# A nanobody against a DUF1844 domain-containing protein

The surface covered by this nanobody belonged to a DUF1844 domain-containing protein from an Acidobacteriota bacterium. It combined an acidic helical face, a neighboring helix with mostly nonpolar side chains, and an adjoining loop. Nothing here was measured: the structures were predicted, and every verdict on binding was inferred from them.

Target sequence: MDTQDQNGISFASFVLSLATTTAVHFGDIPDPNTGKRGEPDLAAAGHIIELIAMLQEKTRGNLSSPEEKLLDDLLYELRLRFVQAQQGDRRIVEP

Starting nanobody: EVQLVESGGGVVQPGGSLRLSCVASRIGRPVLIMAWYRQTPGNQRDWLATIIGDDVTHYADSVKGRFTVSRDNAKNTVYLQMNSLRPEDTALYYCRDGVEQYWGQGTLVTVSS

Predicted starting complex, target first:
Amino acid sequence: MDTQDQNGISFASFVLSLATTTAVHFGDIPDPNTGKRGEPDLAAAGHIIELIAMLQEKTRGNLSSPEEKLLDDLLYELRLRFVQAQQGDRRIVEP
Amino acid sequence: EVQLVESGGGVVQPGGSLRLSCVASRIGRPVLIMAWYRQTPGNQRDWLATIIGDDVTHYADSVKGRFTVSRDNAKNTVYLQMNSLRPEDTALYYCRDGVEQYWGQGTLVTVSS
Repeated sequence: MDTQDQNGISFASFVLSLATTTAVHFGDIPDPNTGKRGEPDLAAAGHIIELIAMLQEKTRGNLSSPEEKLLDDLLYELRLRFVQAQQGDRRIVEP
Repeated sequence: EVQLVESGGGVVQPGGSLRLSCVASRIGRPVLIMAWYRQTPGNQRDWLATIIGDDVTHYADSVKGRFTVSRDNAKNTVYLQMNSLRPEDTALYYCRDGVEQYWGQGTLVTVSS
């Protein structure tokens, strides 16, 4: 894996920024605007997970192997966290 | 399944440094989102830092500038470099996968003169 994208905006950094926003919506890290962890907003978290999934679909065939792996592994982790957050209410099922 | 093992805790004088390690393993996939917490007796666990992927990091204000989280993918290890340690940093330190499913066992850091 080369370091070519370290000098600017990269696909990986963009996707990781979406993951950061998802973590804020889960209440797992502080909201950068308030400096405090907020109440979980699972609808918002789920929406961003759907956006990442759509990005995976739209970029099929155009990603490097590390980029493809990052998306796949990240979606796995975020979906797992989403399911964990929904325990006790199974009427809200996945995308 | 995820297994998390913290290490690197110990006794250090104020102003000193320690590097904690968290070895994380999951069958078939890396653990991309990892966080560090600490806990003192009688208190809830406080979030300290999160790393997402290789280098997207976030820090609590209380440790910003003194603590640095990093990772070595070849070793499946996330580190917490703690500098300029103070007595109030004395705590049991935990790593946790960032999806909050699993905790490690913790490693004790004592900062005393």

Numbering runs sequentially along each chain, without an antibody scheme. Initially, the binder's CDR1 lay along the target's Asp72–Glu77 stretch, CDR2 and the framework covered target Leu16, Ala19, Thr20, Ile29 and Pro30, and CDR3 reached target Glu77 and Arg81. All mutations were in the binder, and each mutant was compared with the working design, beginning with this one.

## 1. V31L+H58F+G98K

This mutant underperformed severely in silico and could not be placed reliably on the target. In CDR2, His58 had rested against the target's Thr20 and Ile29, while Val31 (CDR1) and Gly98 (CDR3) had only grazed target Glu77 and Asp28, respectively. All the replacements were larger, so crowding was possible, but none could be blamed individually.

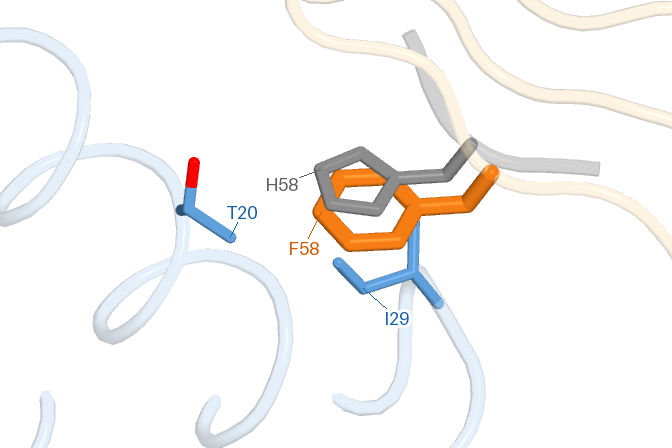
H58F near target Thr20 and Ile29, with the old side chain gray, the new one orange and target residues blue. Throughout, dashed lines are the polar contacts of just the one model drawn; a bond that most other predictions lack is treated as absent in the text.

## 2. R29Y+V31A+V56I

The combination was predicted to be highly damaging, and no dependable pose emerged. Arg29 of CDR1 had formed salt bridges with the target's Asp72 and Asp73 and leaned on its Tyr76. Tyrosine could not supply that charge, a plausible cause, although Val31 and Val56, the latter touching target Leu16, changed too. The starting design was kept.

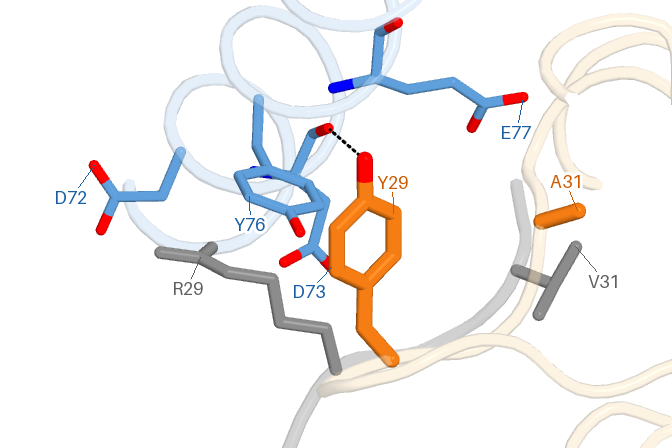
R29Y and V31A beside target Asp72, Asp73, Tyr76 and Glu77.

## 3. R29Q+D55E+E100D

By the score, this mutant was far inferior, and its placement was uncertain. Glutamine removed the charge that binder Arg29 had offered the target's aspartates. E100D shortened the CDR3 side chain that had paired with target Arg81, whereas Asp55 in CDR2 had had no consistent partner. Either disturbance of charge pairing could have contributed.

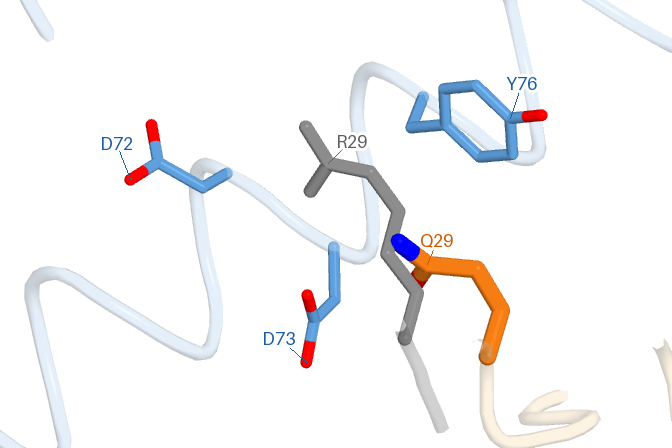
R29Q with target Asp72, Asp73 and Tyr76.

## 4. D55E+H58N+E100R

This mutant outperformed the starting design in silico. The longer Glu55 reached the target's Leu16, while Asn58 gave up the histidine's contacts with target Thr20 and Ile29. Binder Ile52 took over from Val56 at Leu16, Thr57 met Thr20, and Ile33 settled against target Glu77.

Arg100 only brushed the target's Gln84 and Arg91. The old glutamate's salt bridge to target Arg81 was gone, but so was its proximity to the similarly charged Asp28. That relief may have helped, though no mutation was isolated. The mutant became the working design.

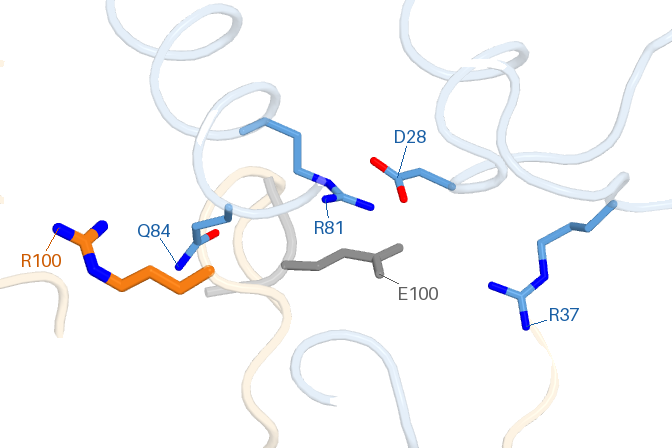
E100R among target Asp28, Arg37, Arg81 and Gln84.

## 5. Q101D

Q101D was predicted to be strongly deleterious and was discarded. Gln101 in CDR3 had skimmed the target's Arg91, and the aspartate found no lasting partner. Elsewhere, binder Arg26 and Ile33 lost packing against the acidic helix, and binder Arg96 approached target Arg37, another positive charge. The cost may therefore have been indirect.

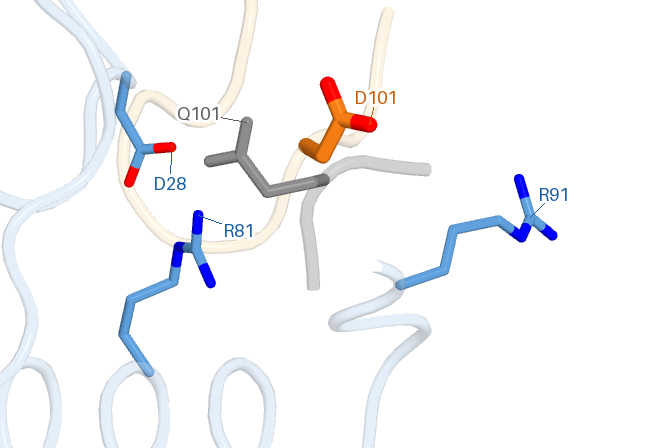
Q101D with target Asp28, Arg81 and Arg91.

## 6. P30R+G98K+R100E

These mutations were predicted to be very damaging, leaving no credible complex. Binder Pro30 had sat against target Asp73, and replacing it may have loosened CDR1. Lysine at binder position 98 added bulk and positive charge near target Arg81, while R100E restored a glutamate that had earlier lain near target Asp28. Their effects could not be separated.

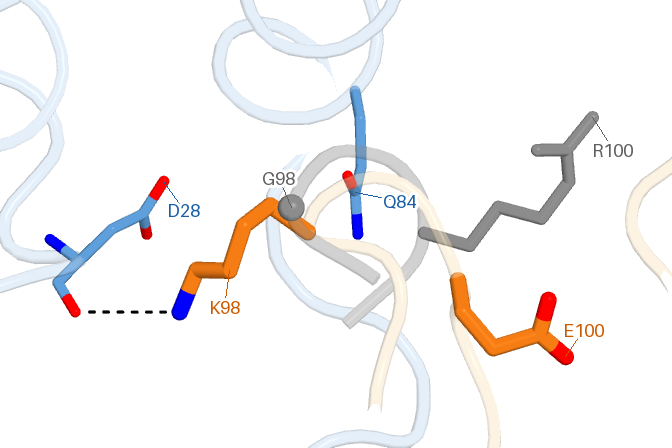
R100E and G98K with target Asp28 and Gln84.

## 7. G53N+V99F+Q101M

The mutant fell far below the working design by the score, and the binder changed position. In CDR3, Val99 had fitted against the target's Glu77 and Leu80; phenylalanine instead met its Ala23 and Leu78. Asn53 in CDR2 pressed on target Leu16, and Met101 grazed target Arg81 and Ile92. Meanwhile, binder Arg26 lost its packing and Ile33 its backbone hydrogen bond to Glu77, suggesting that added bulk had displaced CDR1.

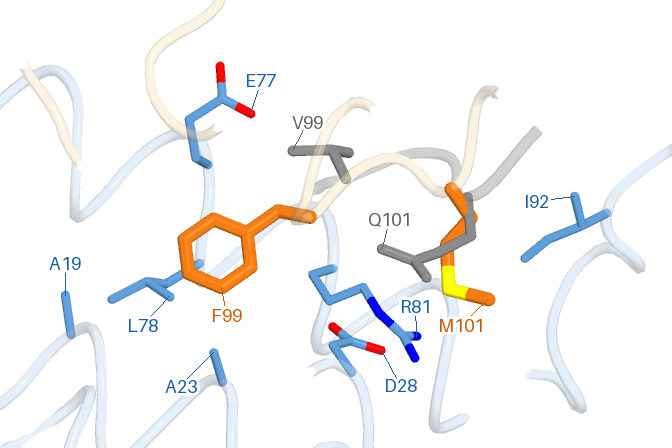
V99F and Q101M amid target Ala23, Glu77, Leu78, Arg81 and Ile92.

## 8. P30W+V31I+V99D

In silico, this set underperformed badly and yielded no trustworthy pose. V99D put a negative charge where the binder had touched target Glu77 and Leu80, a poor match for both an acid and a hydrocarbon. The bulky tryptophan replacing Pro30, beside target Asp73, was another suspect; V31I was a milder change.

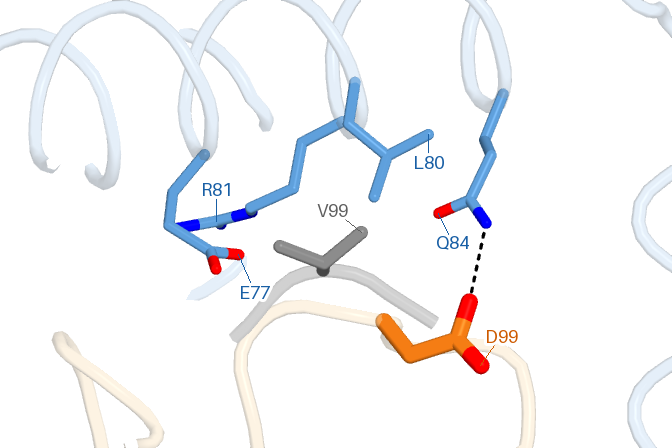
V99D near target Glu77, Leu80, Arg81 and Gln84.

## 9. L32R+I33R+T50S

The predicted effect was heavily deleterious, despite new salt bridges from binder Arg32 to target Asp73 and from Arg33 to target Glu77. The original CDR1 leucine and isoleucine had both covered target Leu74. Arg32 left it for target Leu70, and position 33 lost its backbone hydrogen bond to Glu77. In CDR2, Ser50 retained little of threonine's contact with target Ile29. Charge pairing apparently could not compensate for these losses.

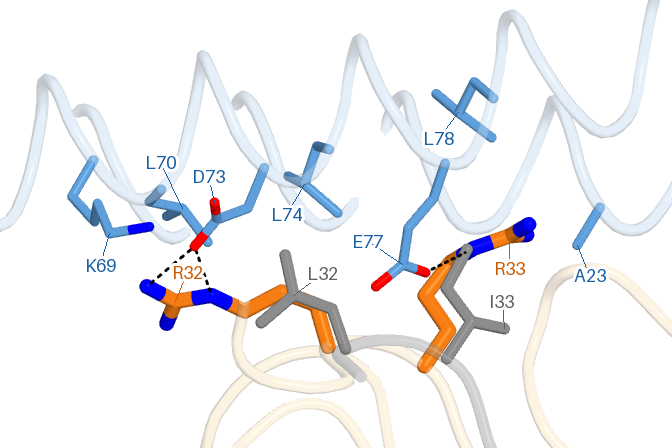
L32R and I33R facing target Leu70, Asp73, Leu74, Glu77 and Leu78.

## 10. R29Q

On its own, R29Q was far inferior by the score, with no reliable pose. Glutamine could hydrogen-bond but could not reproduce arginine's salt bridges to the target's Asp72 and Asp73. This isolated change suggested that binder Arg29 helped anchor CDR1, consistent with mutants 2 and 3. The arginine stayed.

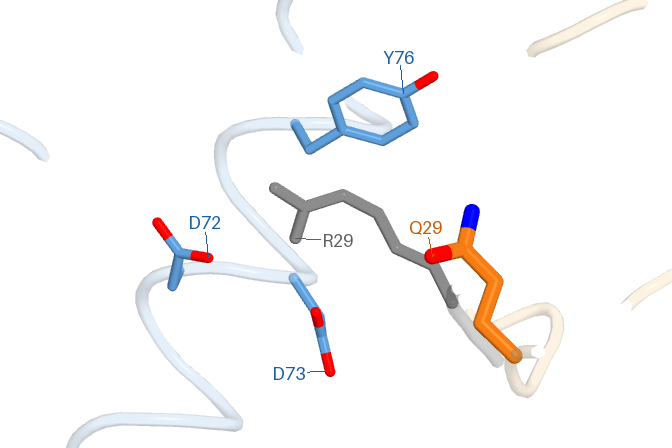
R29Q, laid onto the working design's pose, with target Asp72, Asp73 and Tyr76.

## 11. V56A

V56A was predicted to be beneficial. Val56 in CDR2 had lacked a regular partner since mutant 4, whereas alanine nestled against the target's Leu16. Binder Asn58 gained target Ile29, although Ile33, Ile52 and Thr57 shed the contacts they had gained in mutant 4. A smaller side chain may have let the loop sit more comfortably. The alanine joined the working design.

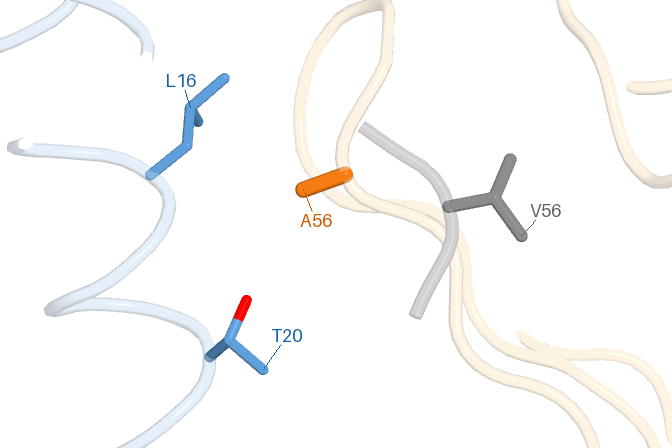
V56A beside target Leu16 and Thr20.

## 12. G98Y

This mutant underperformed the working design by a wide margin in silico. Binder Gly98 had only brushed the target's Arg81, while tyrosine contacted its Ala23, Asp28, Leu78 and Arg81 and hydrogen-bonded to Asp28. However, binder Pro30 left target Asp73, and Asn58 left target Ile29. The ring may have gained its contacts at the expense of the overall fit.

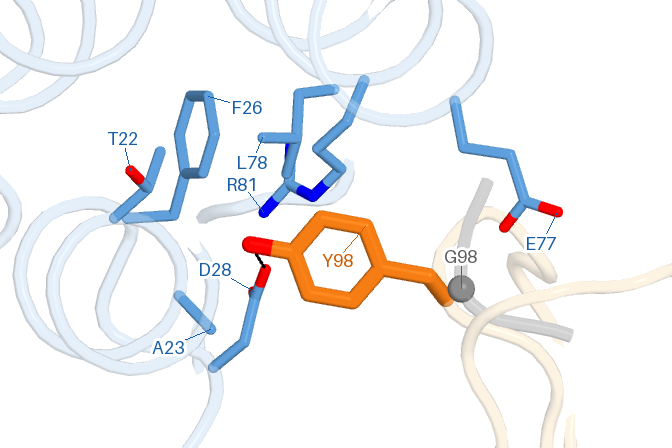
G98Y surrounded by target Ala23, Asp28, Leu78 and Arg81.

## 13. Q101D

With Ala56 present, Q101D was predicted to be severely damaging. Binder Gln101 had by now come to rest on the target's Gln84, and the shorter aspartate lost that contact without finding another. As in mutant 5, its charge went unpaired, and the glutamine was retained.

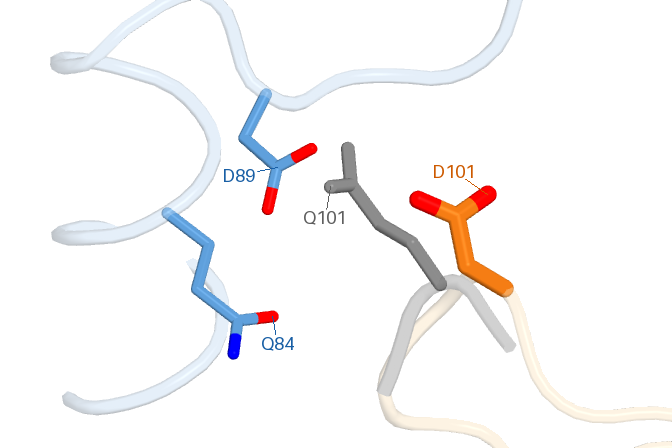
Q101D near target Gln84 and Asp89.

## 14. T50S

T50S alone was greatly inferior by the score. Removing threonine's methyl group left the binder only faintly touching the target's Ile29. Binder Asn58 moved from Ile29 to target Pro32, Val99 lost target Leu80, and Ile33 lost its backbone hydrogen bond to target Glu77. That small nonpolar contact seemed to support a much wider interface, and it may partly explain mutant 9.

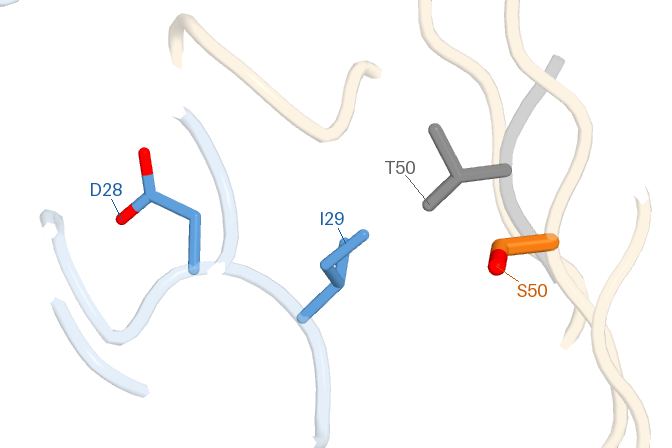
T50S beside target Asp28 and Ile29.

## 15. I33F+T50V+Q101D

Together these were predicted to be strongly deleterious, and the complex could not be modelled with confidence. Phenylalanine enlarged the binder residue whose backbone had bonded to target Glu77, and Q101D replaced the partner of target Gln84. Valine preserved threonine's branched shape opposite target Ile29, making it the least obvious suspect.

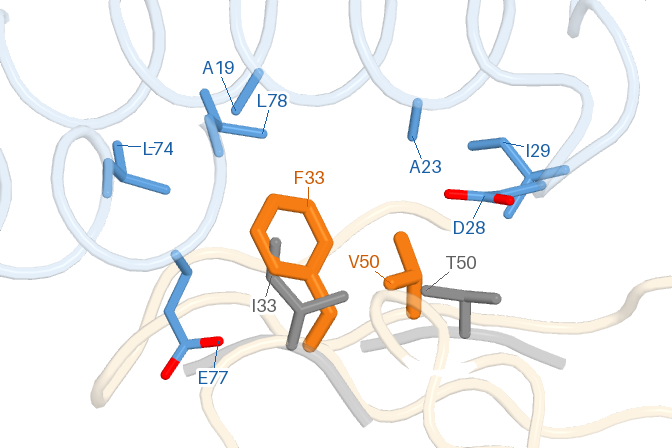
I33F and T50V with target Ala19, Ala23, Ile29, Leu74 and Glu77.

## 16. V31Y+I52L+Q101T

This mutant underperformed drastically in silico, without a convincing pose. Binder Ile52 had fitted over the target's small Ala19 and Thr20, and leucine branches differently. Tyrosine added bulk at position 31 near target Glu77, and threonine shortened the side chain facing target Gln84. The earlier contacts did not single out a cause.

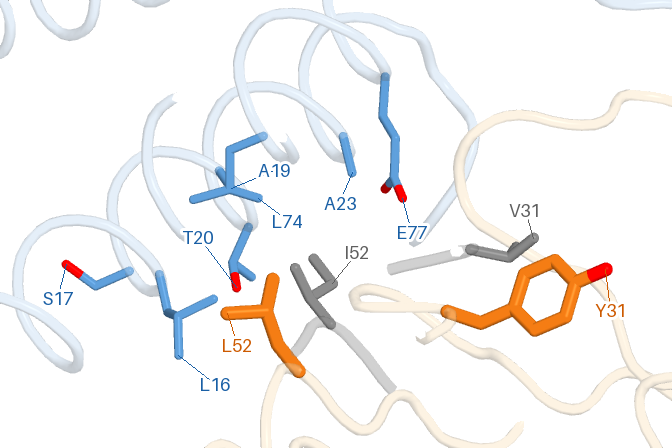
I52L and V31Y near target Ala19, Thr20, Leu74 and Glu77.

## 17. T50V+G98L+Q101D

The combination was predicted to be advantageous. Val50 kept the contact with the target's Ile29, and Leu98 lay against its Asp28. CDR3 now engaged target Arg90 through backbone hydrogen bonds from Leu98 and Val99 and a salt bridge from Asp101.

There were costs: binder Arg96 neared Arg90, and binder Asp97 neared target Glu77, pairing like charges. The binder also lost Arg29's bridge to Asp72, Ile33's hydrogen bond to Glu77 and Asn58's contact with Ile29.

Asp101, unpartnered in mutants 5 and 13, now had a countercharge. Since mutant 15 had also carried Val50 and Asp101, Leu98 may have repositioned the loop, but it was never tested alone. All three mutations were carried forward.

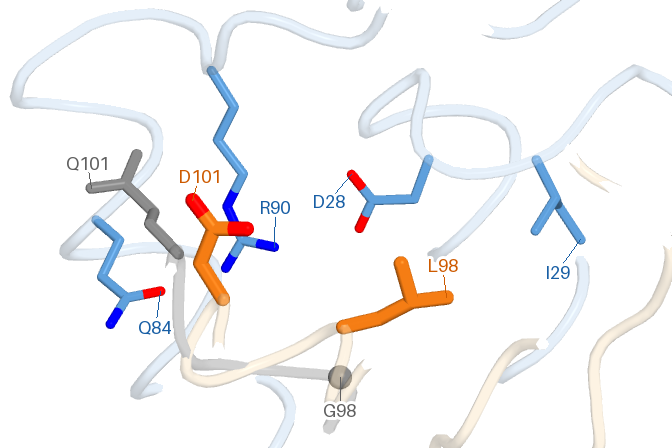
G98L and Q101D with target Asp28, Ile29, Gln84 and Arg90.

## The final design

Mutant 17 was the best overall, far superior to the start by the score, with a confidently predicted interface. It carried T50V+D55E+V56A+H58N+G98L+E100R+Q101D.

Final nanobody: EVQLVESGGGVVQPGGSLRLSCVASRIGRPVLIMAWYRQTPGNQRDWLAVIIGDEATNYADSVKGRFTVSRDNAKNTVYLQMNSLRPEDTALYYCRDLVRDYWGQGTLVTVSS

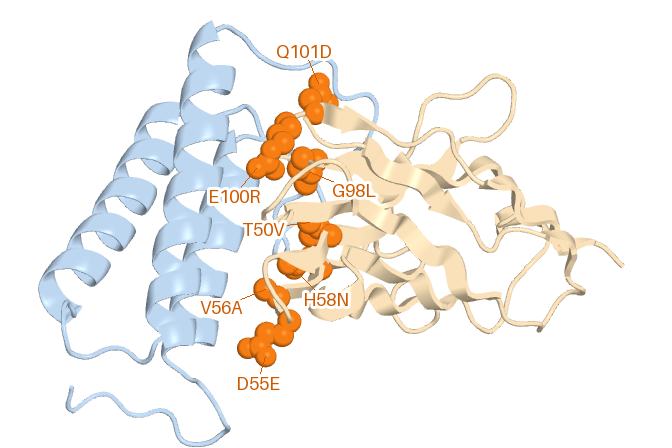
The final complex, with the target pale blue, the binder pale orange and side chains differing from the start as orange spheres.

## What the target wanted

Along the target's acidic helix, the predictions favored binder Pro30 against Asp73, hydrophobic Leu32 over Leu74, and compact Val99 against Glu77 and Leu80. Arg100 ended up paired with Glu77. Every mutant lacking Arg29 fared poorly, although that residue was not among the final design's confident contacts.

On the nonpolar patch, they favored Trp47 and a branched residue at binder position 50 against target Ile29, Ile52 over Ala19 and Thr20, and a small Ala56 beside Glu55 at Leu16. Target Arg90 suited CDR3 backbone hydrogen bonds and Asp101, in a design that also carried Leu98 and Val50.

The predictions disfavored glutamine at binder position 29, serine at 50, tyrosine at 98 and an unpartnered aspartate at 101. With less certainty, they also argued against arginines at 32 and 33 and a bulky or acidic residue at 99. New contacts were no guarantee of better predicted binding when the existing packing suffered.